# Fitting a nanobody to a BcepMu gp16 family protein

A site that mixes greasy side chains, charged groups and open backbone poses a chemical problem: a binder must cover the hydrocarbon without leaving polar groups stripped of water and unpaired. The target here, a phage-associated protein of the BcepMu gp16 family from Pasteurellaceae, presents such a mixture along a helix and its flanking loops. All structures and binding effects below are computed, not measured.

Target sequence: MYSTVKHIVPQGEKRNMTNTVKTANQIKLEFHQQGKTISSWAKENGYSRTDVSRVINGLAKGQRGKTLEIAVKLGMVIL

Starting nanobody: QVQLQESGGGLVEAGGSLRLSCLGSGLMSRIYAMGWFRQAPGKEREFVASIIIRDGFTNYADSVKGRFTISRDNAKNTVYLQMSSLKPEDTAVYYCAGLLSPYSYVWGQGTQVTVSS

Computed backbone of the complex, before any changes:
Amino acid sequence: MYSTVKHIVPQGEKRNMTNTVKTANQIKLEFHQQGKTISSWAKENGYSRTDVSRVINGLAKGQRGKTLEIAVKLGMVIL
Amino acid sequence: QVQLQESGGGLVEAGGSLRLSCLGSGLMSRIYAMGWFRQAPGKEREFVASIIIRDGFTNYADSVKGRFTISRDNAKNTVYLQMSSLKPEDTAVYYCAGLLSPYSYVWGQGTQVTVSS
């Protein structure tokens, strides 16, 4: 089983650095390996299933507030 | 506008400890997560640790797990990095970062940590 190491300088206020973020497929694979669903993960972390699903599937137009938190926790945004 | 100021860096012997502080000022309600990166001479800046401001969720680079602890005091707009069991490989400039949006960050100026053998 591989692990993901986040070694980046964030874009937007940046330097030439390497980015590493997880894809939707990597997140889904990790959920399967951990025996989790979107619903169970959302409940454990205090989020709505809808918000978590939208972040995973790239539909989070308002990626701020809780949806930004979700992205950070899932490893889809570095920090 | 947000400004970040690191402090607490210095020279320490291997096996020792240091505590870094990152004080934020300005529109701190715009910061969703804060964390630490480090950059050694001749190397790329790398992630160390992060904390989500609202609920305290933390993440660590594998190289520091079990030795470093990130924490926050939201009342003081401050994030801390407690570093223990320091190794010469931890020598770097440590930068505080604050996440404003997926692609927008604010950075501090950095504080030097030097671990001697």
């Amino acid at each position: 089983m591989y692990s993901t190491v986040k070694h980046i300088v964030p874009q937007g206020e940046k330097r030439n650095m390497t980015n590493t973020v997880k894809t939707a497929n990597q997140i889904k694979l990790e959920f399967h390996q951990q025996g989790k669903t979107i619903s169970s993960w959302a409940k454990e972390n205090g989020y709505s299933r809808t918000d978590v699903s939208r972040v995973i599937n790239g539909l989070a137009k308002g990626q701020r507030g809780k949806t930004l938190e979700i992205a950070v926790k899932l490893g889809m945004v570095i920090l | 506008q947000v400004q970040l100021q690191e402090s607490g860096g210095g020279l320490v012997e291997a096996g020792g400890s240091l505590r870094l502080s990152c004080l934020g000022s300005g529109l701190m309600s715009r910061i969703y997560a804060m964390g630490w990166f480090r950059q050694a001479p001749g190397k790329e800046r790398e992630f160390v640790a992060s904390i989500i401001i609202r609920d305290g969720f933390t993440n660590y680079a594998d190289s520091v797990k079990g030795r470093f602890t990130i924490s926050r005091d939201n009342a003081k707009n401050t994030v801390y990095l407690q570093m223990s069991s320091l190794k010469p490989e931890d020598t770097a400039v440590y930068y505080c970062a604050g996440l404003l949006s997926p692609y927008s960050y604010v950075w501090g100026q950095g504080t030097q940590v030097t671990v001697s053998s």

Numbering runs sequentially along each chain, not by an antibody scheme. Initially, the binder's CDR2 loop faces target helix residues Glu69, Val72 and Lys73, CDR1 and CDR3 meet around target Leu68, and the framework covers the target's last residues, Ile78 and Leu79. All mutations are in the binder, and each variant is built on and compared with the best design so far.

## 1. Arg54His + Tyr105Lys

Arg54 in CDR2 forms a salt bridge with target Glu69, while Tyr105 in CDR3 lies against target Ile78 and Leu79 and hydrogen-bonds to the Ile78 backbone. The pair is predicted to be damaging. The binder cannot be placed reliably, so lost polar pairing is only a possible cause.

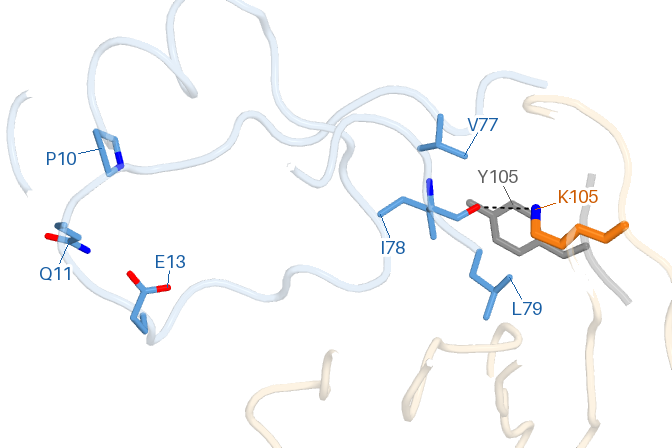
Tyr105Lys near target Ile78 and Leu79, with the old side chain gray, the new one orange and target residues blue. In every panel, a dashed line is a polar contact in that particular model; the text goes by what most predictions agree on, which may be fewer bonds.

## 2. Pro102Val + Tyr103Asn

In CDR3, Pro102 rests on target Gln63 and Leu68, and Tyr103 has no consistent partner. This variant is predicted to be strongly advantageous, and both mutations are kept. The binder shifts, and Val102 meets target Leu59, Ala60 and Lys61 while pairing backbone to backbone with Gly62 and Gln63. Asn103 only grazes target Lys61. Replacing proline frees a backbone NH, which may enable the pairing, though neither mutation is tested alone.

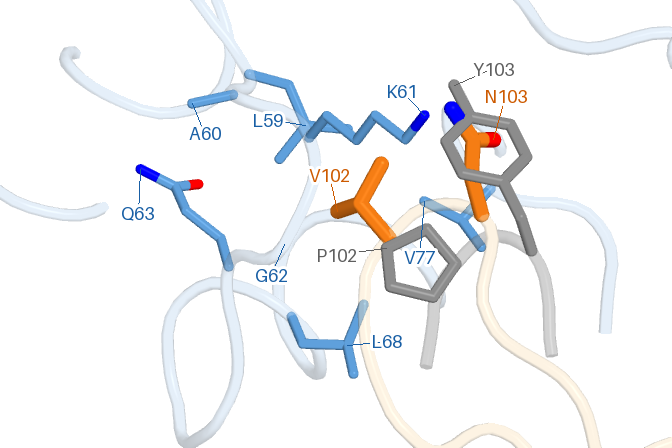
Pro102Val + Tyr103Asn beside the target loop from Leu59 to Gln63.

## 3. Gly35Gln + Phe57Val

Gly35 in CDR1 just reaches target Leu79, and Phe57 in CDR2 leans on target Lys73. Together the mutations are predicted to be severely damaging. No dependable binding geometry emerges; crowding at 35 and reduced coverage at 57 are both plausible.

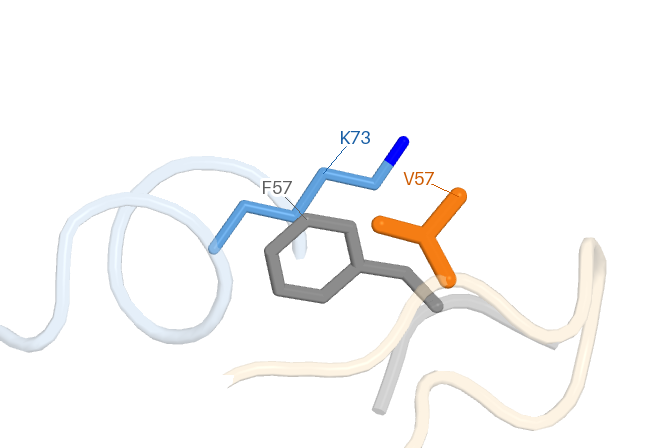
Phe57Val beside target Lys73.

## 4. Gly35Ile + Leu99Ile

Gly35 borders target Leu79, while Leu99 in CDR3 contacts target Leu68 and Val77. The predicted effect is strongly damaging. Both isoleucines reach Leu79, but the binder moves and its Phe47 and Ser50 lose that residue. The new side chains may displace existing packing.

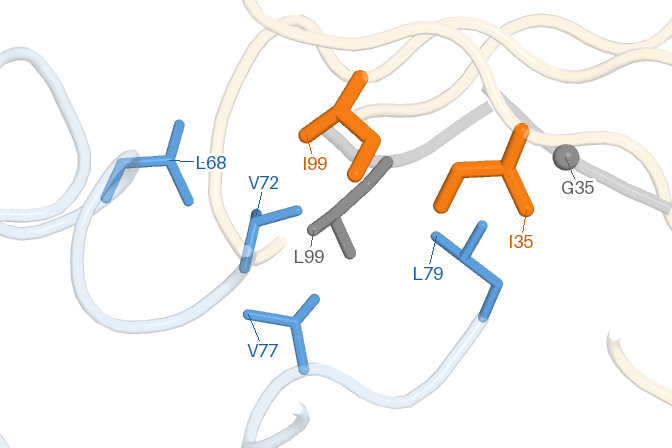
Gly35Ile + Leu99Ile among target Leu68, Val72, Val77 and Leu79.

## 5. Asp55Glu

Asp55 in CDR2 makes a salt bridge with target Lys73, close to the like-charged target Glu69. Lengthening it is predicted to be strongly damaging. Glu55 retains the bridge and adds a hydrogen bond to target Tyr47 in a shifted complex. These contacts do not explain the loss.

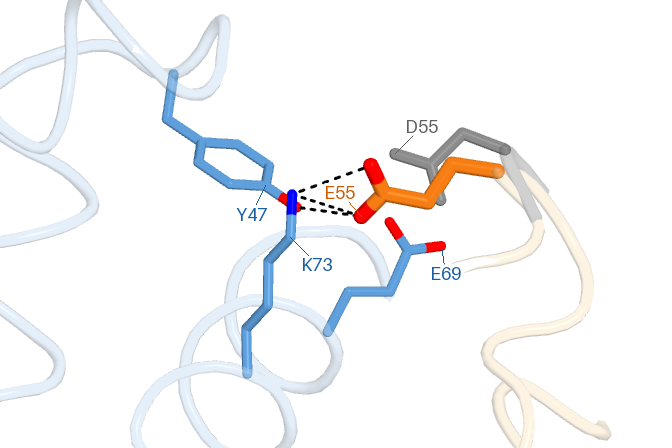
Asp55Glu with target Tyr47, Glu69 and Lys73.

## 6. Leu99Phe

Leu99 sits against target Leu68 and Val77. An aromatic ring here is predicted to be very damaging. Phe99 also reaches target Val72 and Ile78, but binder Ser50 loses its hydrogen bond to target Leu79, and Arg54 its packing against target Glu69. The ring probably wedges the binder out of position.

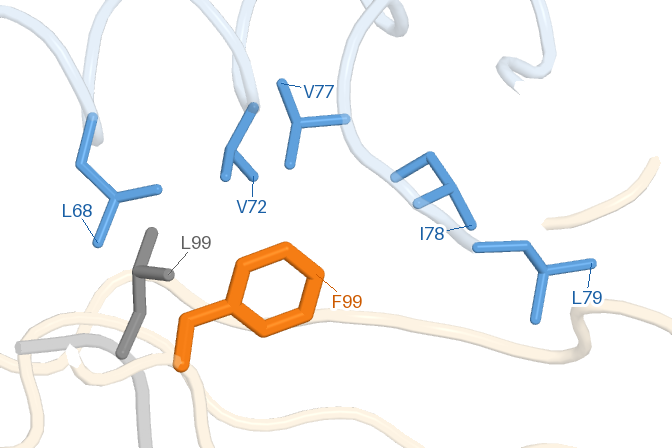
Leu99Phe among target Leu68, Val72, Val77 and Ile78.

## 7. Ile52Thr

Ile52 in CDR2 spans target Glu69, Val72 and Lys73. Threonine is predicted to be damaging. Of those contacts only Val72 remains, suggesting that a smaller, more polar side chain covers this helix face poorly.

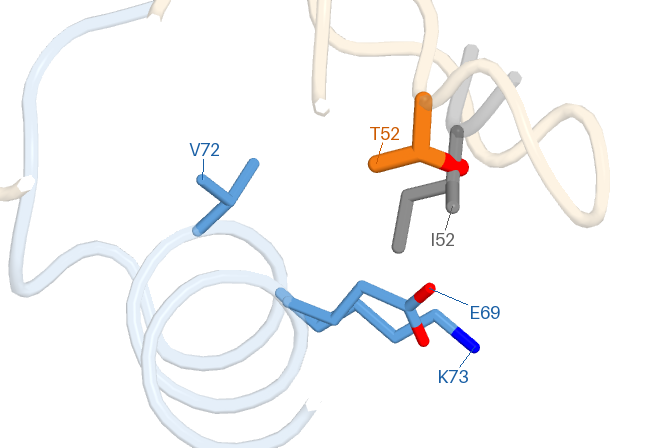
Ile52Thr facing target Glu69, Val72 and Lys73.

## 8. Ser50Met

Ser50 in CDR2 touches target Leu79 and hydrogen-bonds to its backbone. The mutation is predicted to be severely damaging. Met50 keeps the contact without the bond, while framework Phe37 loses target Ile78 and Phe47 loses Leu79. Added bulk likely pushes the target's tail off the framework.

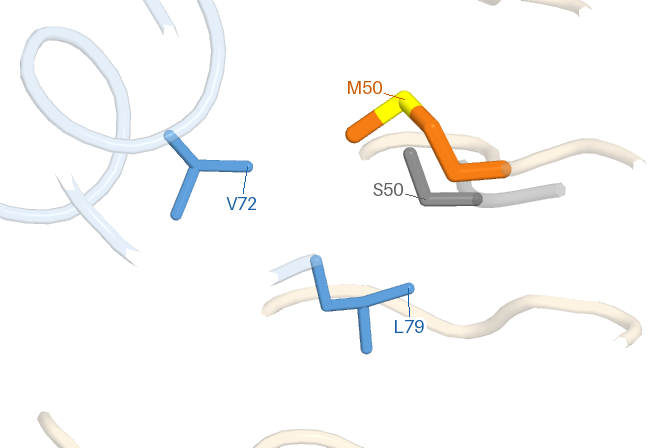
Ser50Met near target Val72 and Leu79.

## 9. Phe57Glu

The Phe57 ring lies along target Lys73. An acid in its place is predicted to be damaging. Glu57 gains a salt bridge to that lysine, but the binder shifts and Ile52 leaves target Glu69. Charge pairing apparently cannot replace a ring against the lysine's hydrocarbon stem.

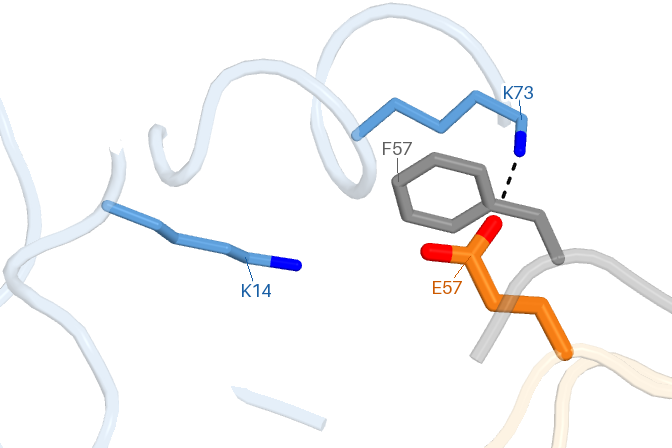
Phe57Glu with target Lys14 and Lys73.

## 10. Ala33Arg + Ser101Leu

Ala33 in CDR1 brushes target Leu79, and Ser101 in CDR3 abuts target Gly62. Enlarging both is predicted to be strongly damaging. The modelled complex is too uncertain to assign contacts, and either position may lack room.

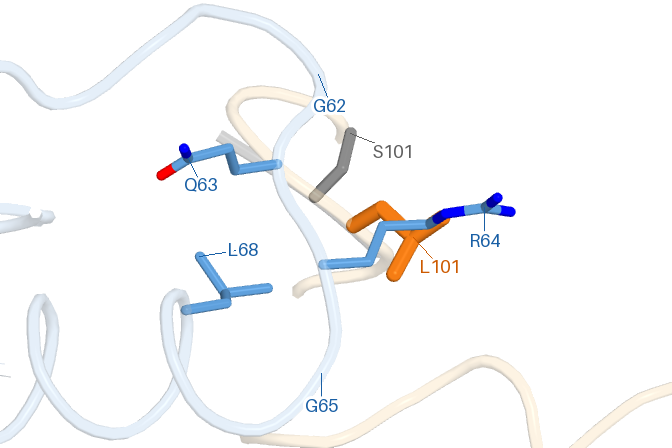
Ser101Leu near target Gly62 to Gly65, with the variant overlaid on the earlier design's pose.

## 11. Phe57Asn

Phe57 covers target Lys73. Asparagine is predicted to be severely damaging. It finds no lasting partner, and binder Arg54 stops packing against target Glu69. A short amide seems unable to supply the surface the ring offers.

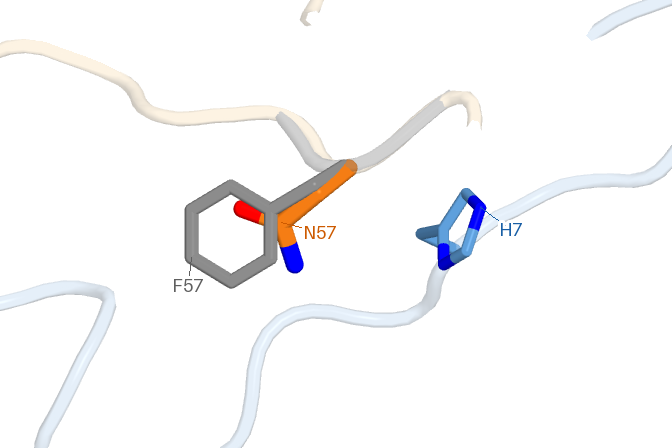
Phe57Asn with target His7, the old binder overlaid on the new pose.

## 12. Gly35Arg + Val102Leu

Gly35 skims target Leu79, and Val102 engages the target loop from Leu59 to Gln63. This combination is predicted to be strongly damaging. Arg35 contacts Leu79 and bonds to the target Ile78 backbone, but binder Ser50 loses Leu79 and Phe37 loses Ile78. Leu102 trades its loop contacts for target Val77. Either disruption could be responsible.

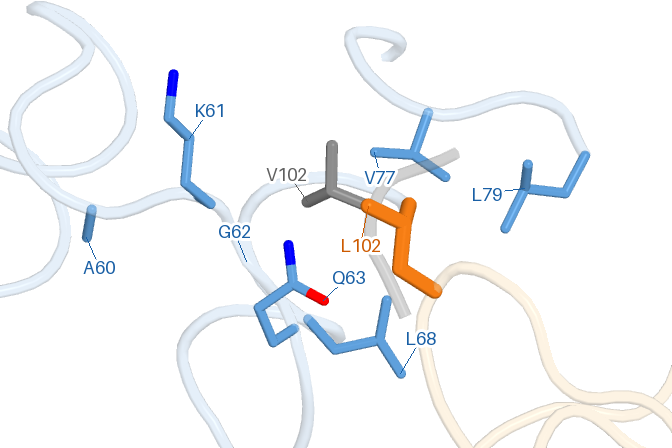
Val102Leu with target Ala60 to Gln63 and Val77.

## 13. Ser50Trp + Phe57Glu

Ser50 bonds to the backbone of target Leu79, and Phe57 rests on target Lys73. The variant is predicted to be very damaging. Trp50 reaches target Val72, Lys73 and Leu79, and Glu57 pairs with Lys73, but binder Phe37 and Phe47 lose contacts with the tail. Phe57Glu alone costs less, again suggesting crowding at 50.

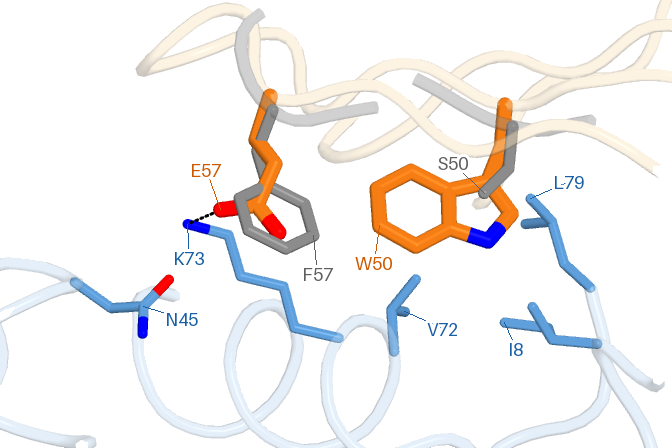
Ser50Trp + Phe57Glu near target Val72, Lys73 and Leu79.

## 14. Phe57Trp

Phe57 has target Lys73 as its partner. The larger ring is predicted to be advantageous and is carried forward. Trp57 stays on Lys73, while binder Leu99 gains target Leu79 and Tyr105 gives it up. A broader aromatic face probably covers the lysine better, consistent with the poorer results for nonaromatic replacements.

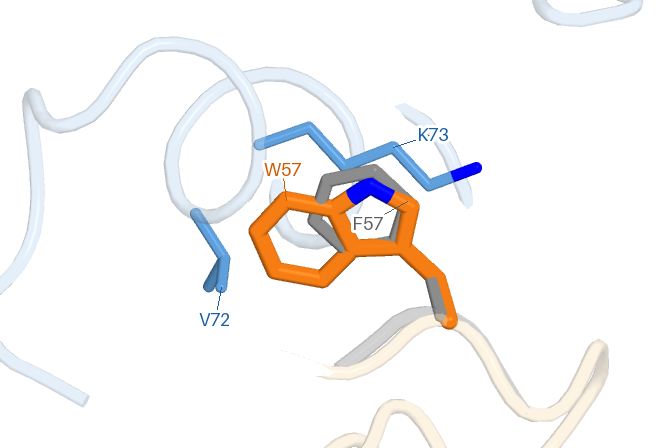
Phe57Trp beside target Val72 and Lys73.

## 15. Arg54Gln + Ser101Leu

Arg54 now touches target Lys66 as well as bridging to Glu69, and Ser101 meets target Gly62. Changing both is predicted to be strongly damaging. Gln54 scarcely reaches Glu69, Leu101 lies against target Arg64, and binder Val102 loses target Leu59 and Lys61. The missing charge, a disturbed CDR3 or both may account for this.

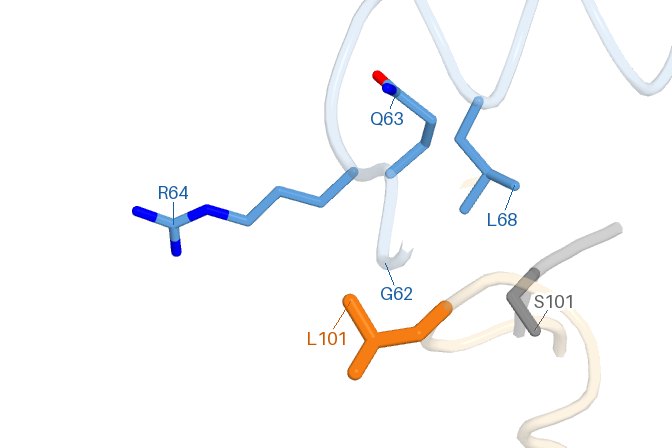
Ser101Leu near target Gly62, Gln63 and Arg64.

## 16. Ile52Asp + Tyr105Phe

Ile52 covers target Glu69, Val72 and Lys73, while Tyr105 touches target Ile78 and bonds to its backbone. These mutations are predicted to be severely damaging. No trustworthy placement results. Aspartate may be repelled by Glu69, and phenylalanine lacks a hydroxyl for hydrogen bonding, but their effects cannot be separated.

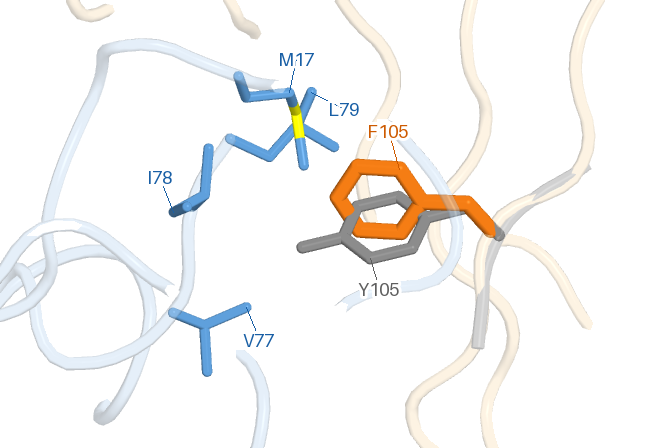
Tyr105Phe near target Met17 and Ile78, with the variant overlaid on the earlier design's pose.

## 17. Arg54Lys + Val102Ile

Arg54 pairs with target Glu69; Val102 contacts target Leu59 and Lys61 and bonds to the Gln63 backbone. The two substitutions are predicted to be strongly damaging. Lys54 hardly meets Glu69, and Ile102 leaves those loop residues for target Val77. Preserving charge and hydrophobicity appears insufficient, so shape may matter at one or both positions.

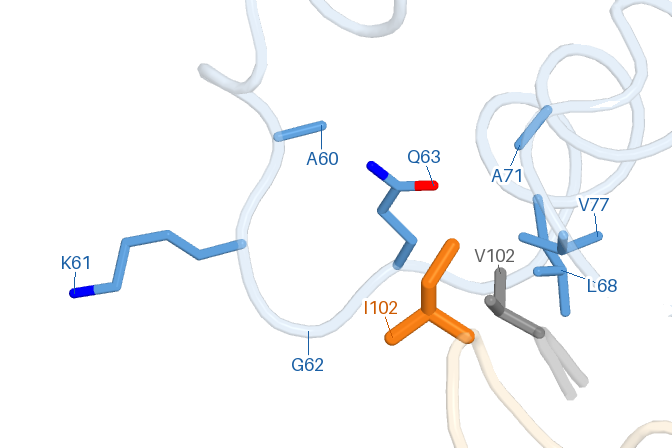
Val102Ile with target Lys61, Gln63 and Val77.

## 18. Ser50Gly + Ser101Ala

Ser50 hydrogen-bonds to target Leu79, and Ser101 sits against target Gly62. Trimming both is predicted to be advantageous, and both mutations are kept. Gly50 has only a glancing contact with Leu79, and Ala101 retains Gly62. Binder Ala33 now packs against Leu79, and Phe47 gains target Ile78. Extra room may let the tail settle, outweighing the lost bond, although either mutation could supply the gain.

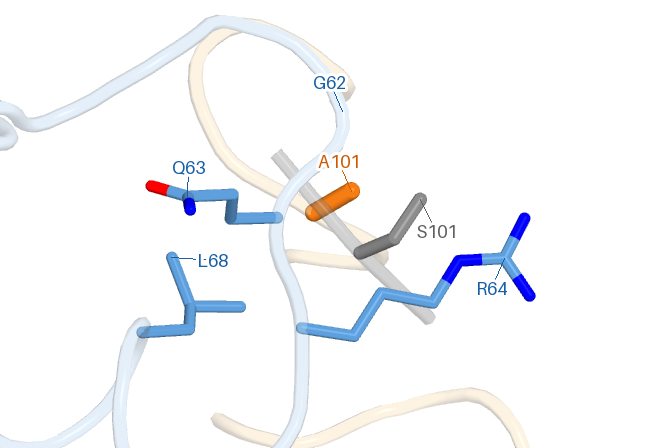
Ser101Ala near target Gly62, Gln63 and Arg64.

## 19. Ile52Arg + Leu99Met

Ile52 lies across target Glu69, Val72 and Lys73, and Leu99 meets target Leu68, Val77 and Leu79. The predicted result is severely damaging. Arg52 forms a salt bridge with Glu69 and bonds to the target Gly65 backbone, but Met99 loses Leu68, and binder Tyr32 leaves target Arg64, Gly65 and Leu68. Arginine may be intruding on the tyrosine's place.

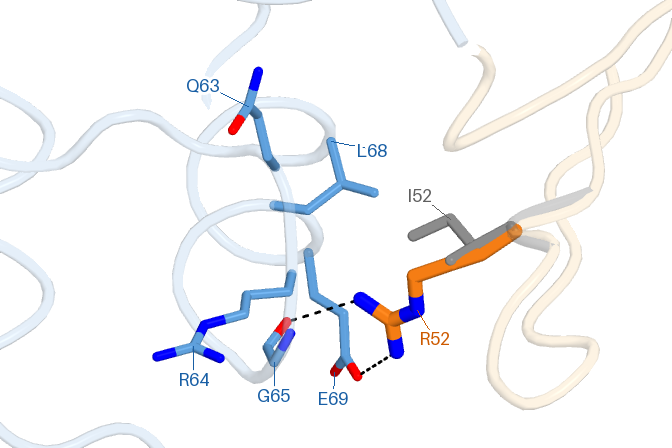
Ile52Arg near target Gly65, Leu68 and Glu69, the old binder overlaid on the new pose.

## The final design and what the predictions favor

The overall best is variant 18, carrying Ser50Gly + Phe57Trp + Ser101Ala + Pro102Val + Tyr103Asn. It is predicted to be far better than the starting design, with a confidently modelled interface.

Final sequence: QVQLQESGGGLVEAGGSLRLSCLGSGLMSRIYAMGWFRQAPGKEREFVAGIIIRDGWTNYADSVKGRFTISRDNAKNTVYLQMSSLKPEDTAVYYCAGLLAVNSYVWGQGTQVTVSS

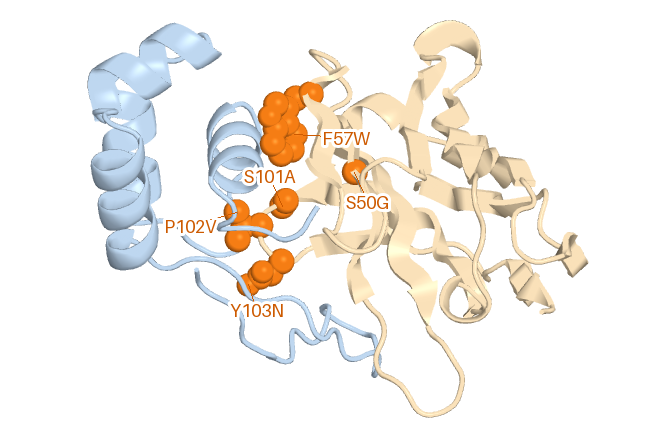
The final complex, with the target pale blue, the binder pale orange and side chains that differ from the start as orange spheres.

At the target's hydrophobic tail, the predictions favor a roomy cradle: binder Phe37, Phe47 and Leu99 supply the packing, with small residues at 33, 35 and 50. Binder Asn59 and Tyr105 hydrogen-bond to the tail's backbone, and framework Arg45 and Phe47 add backbone bonds to target Asn16, Thr18 and Asn19.

Along the target helix, they favor binder Tyr32, a hydrophobic Ile52 and a broad aromatic at 57, with Arg54 and Asp55 pairing with target Glu69 and Lys73. Against the target loop from Leu59 to Gln63, the preferred CDR3 has a small residue at 101, valine with an available backbone at 102 and asparagine at 103, although this evidence comes from paired mutations.

The predictions argue against bulk around the tail, polar replacements at 52 or 57, a ring at 99 and a longer acid at 55. They also disfavor new salt bridges or hydrogen bonds that come at the expense of existing packing.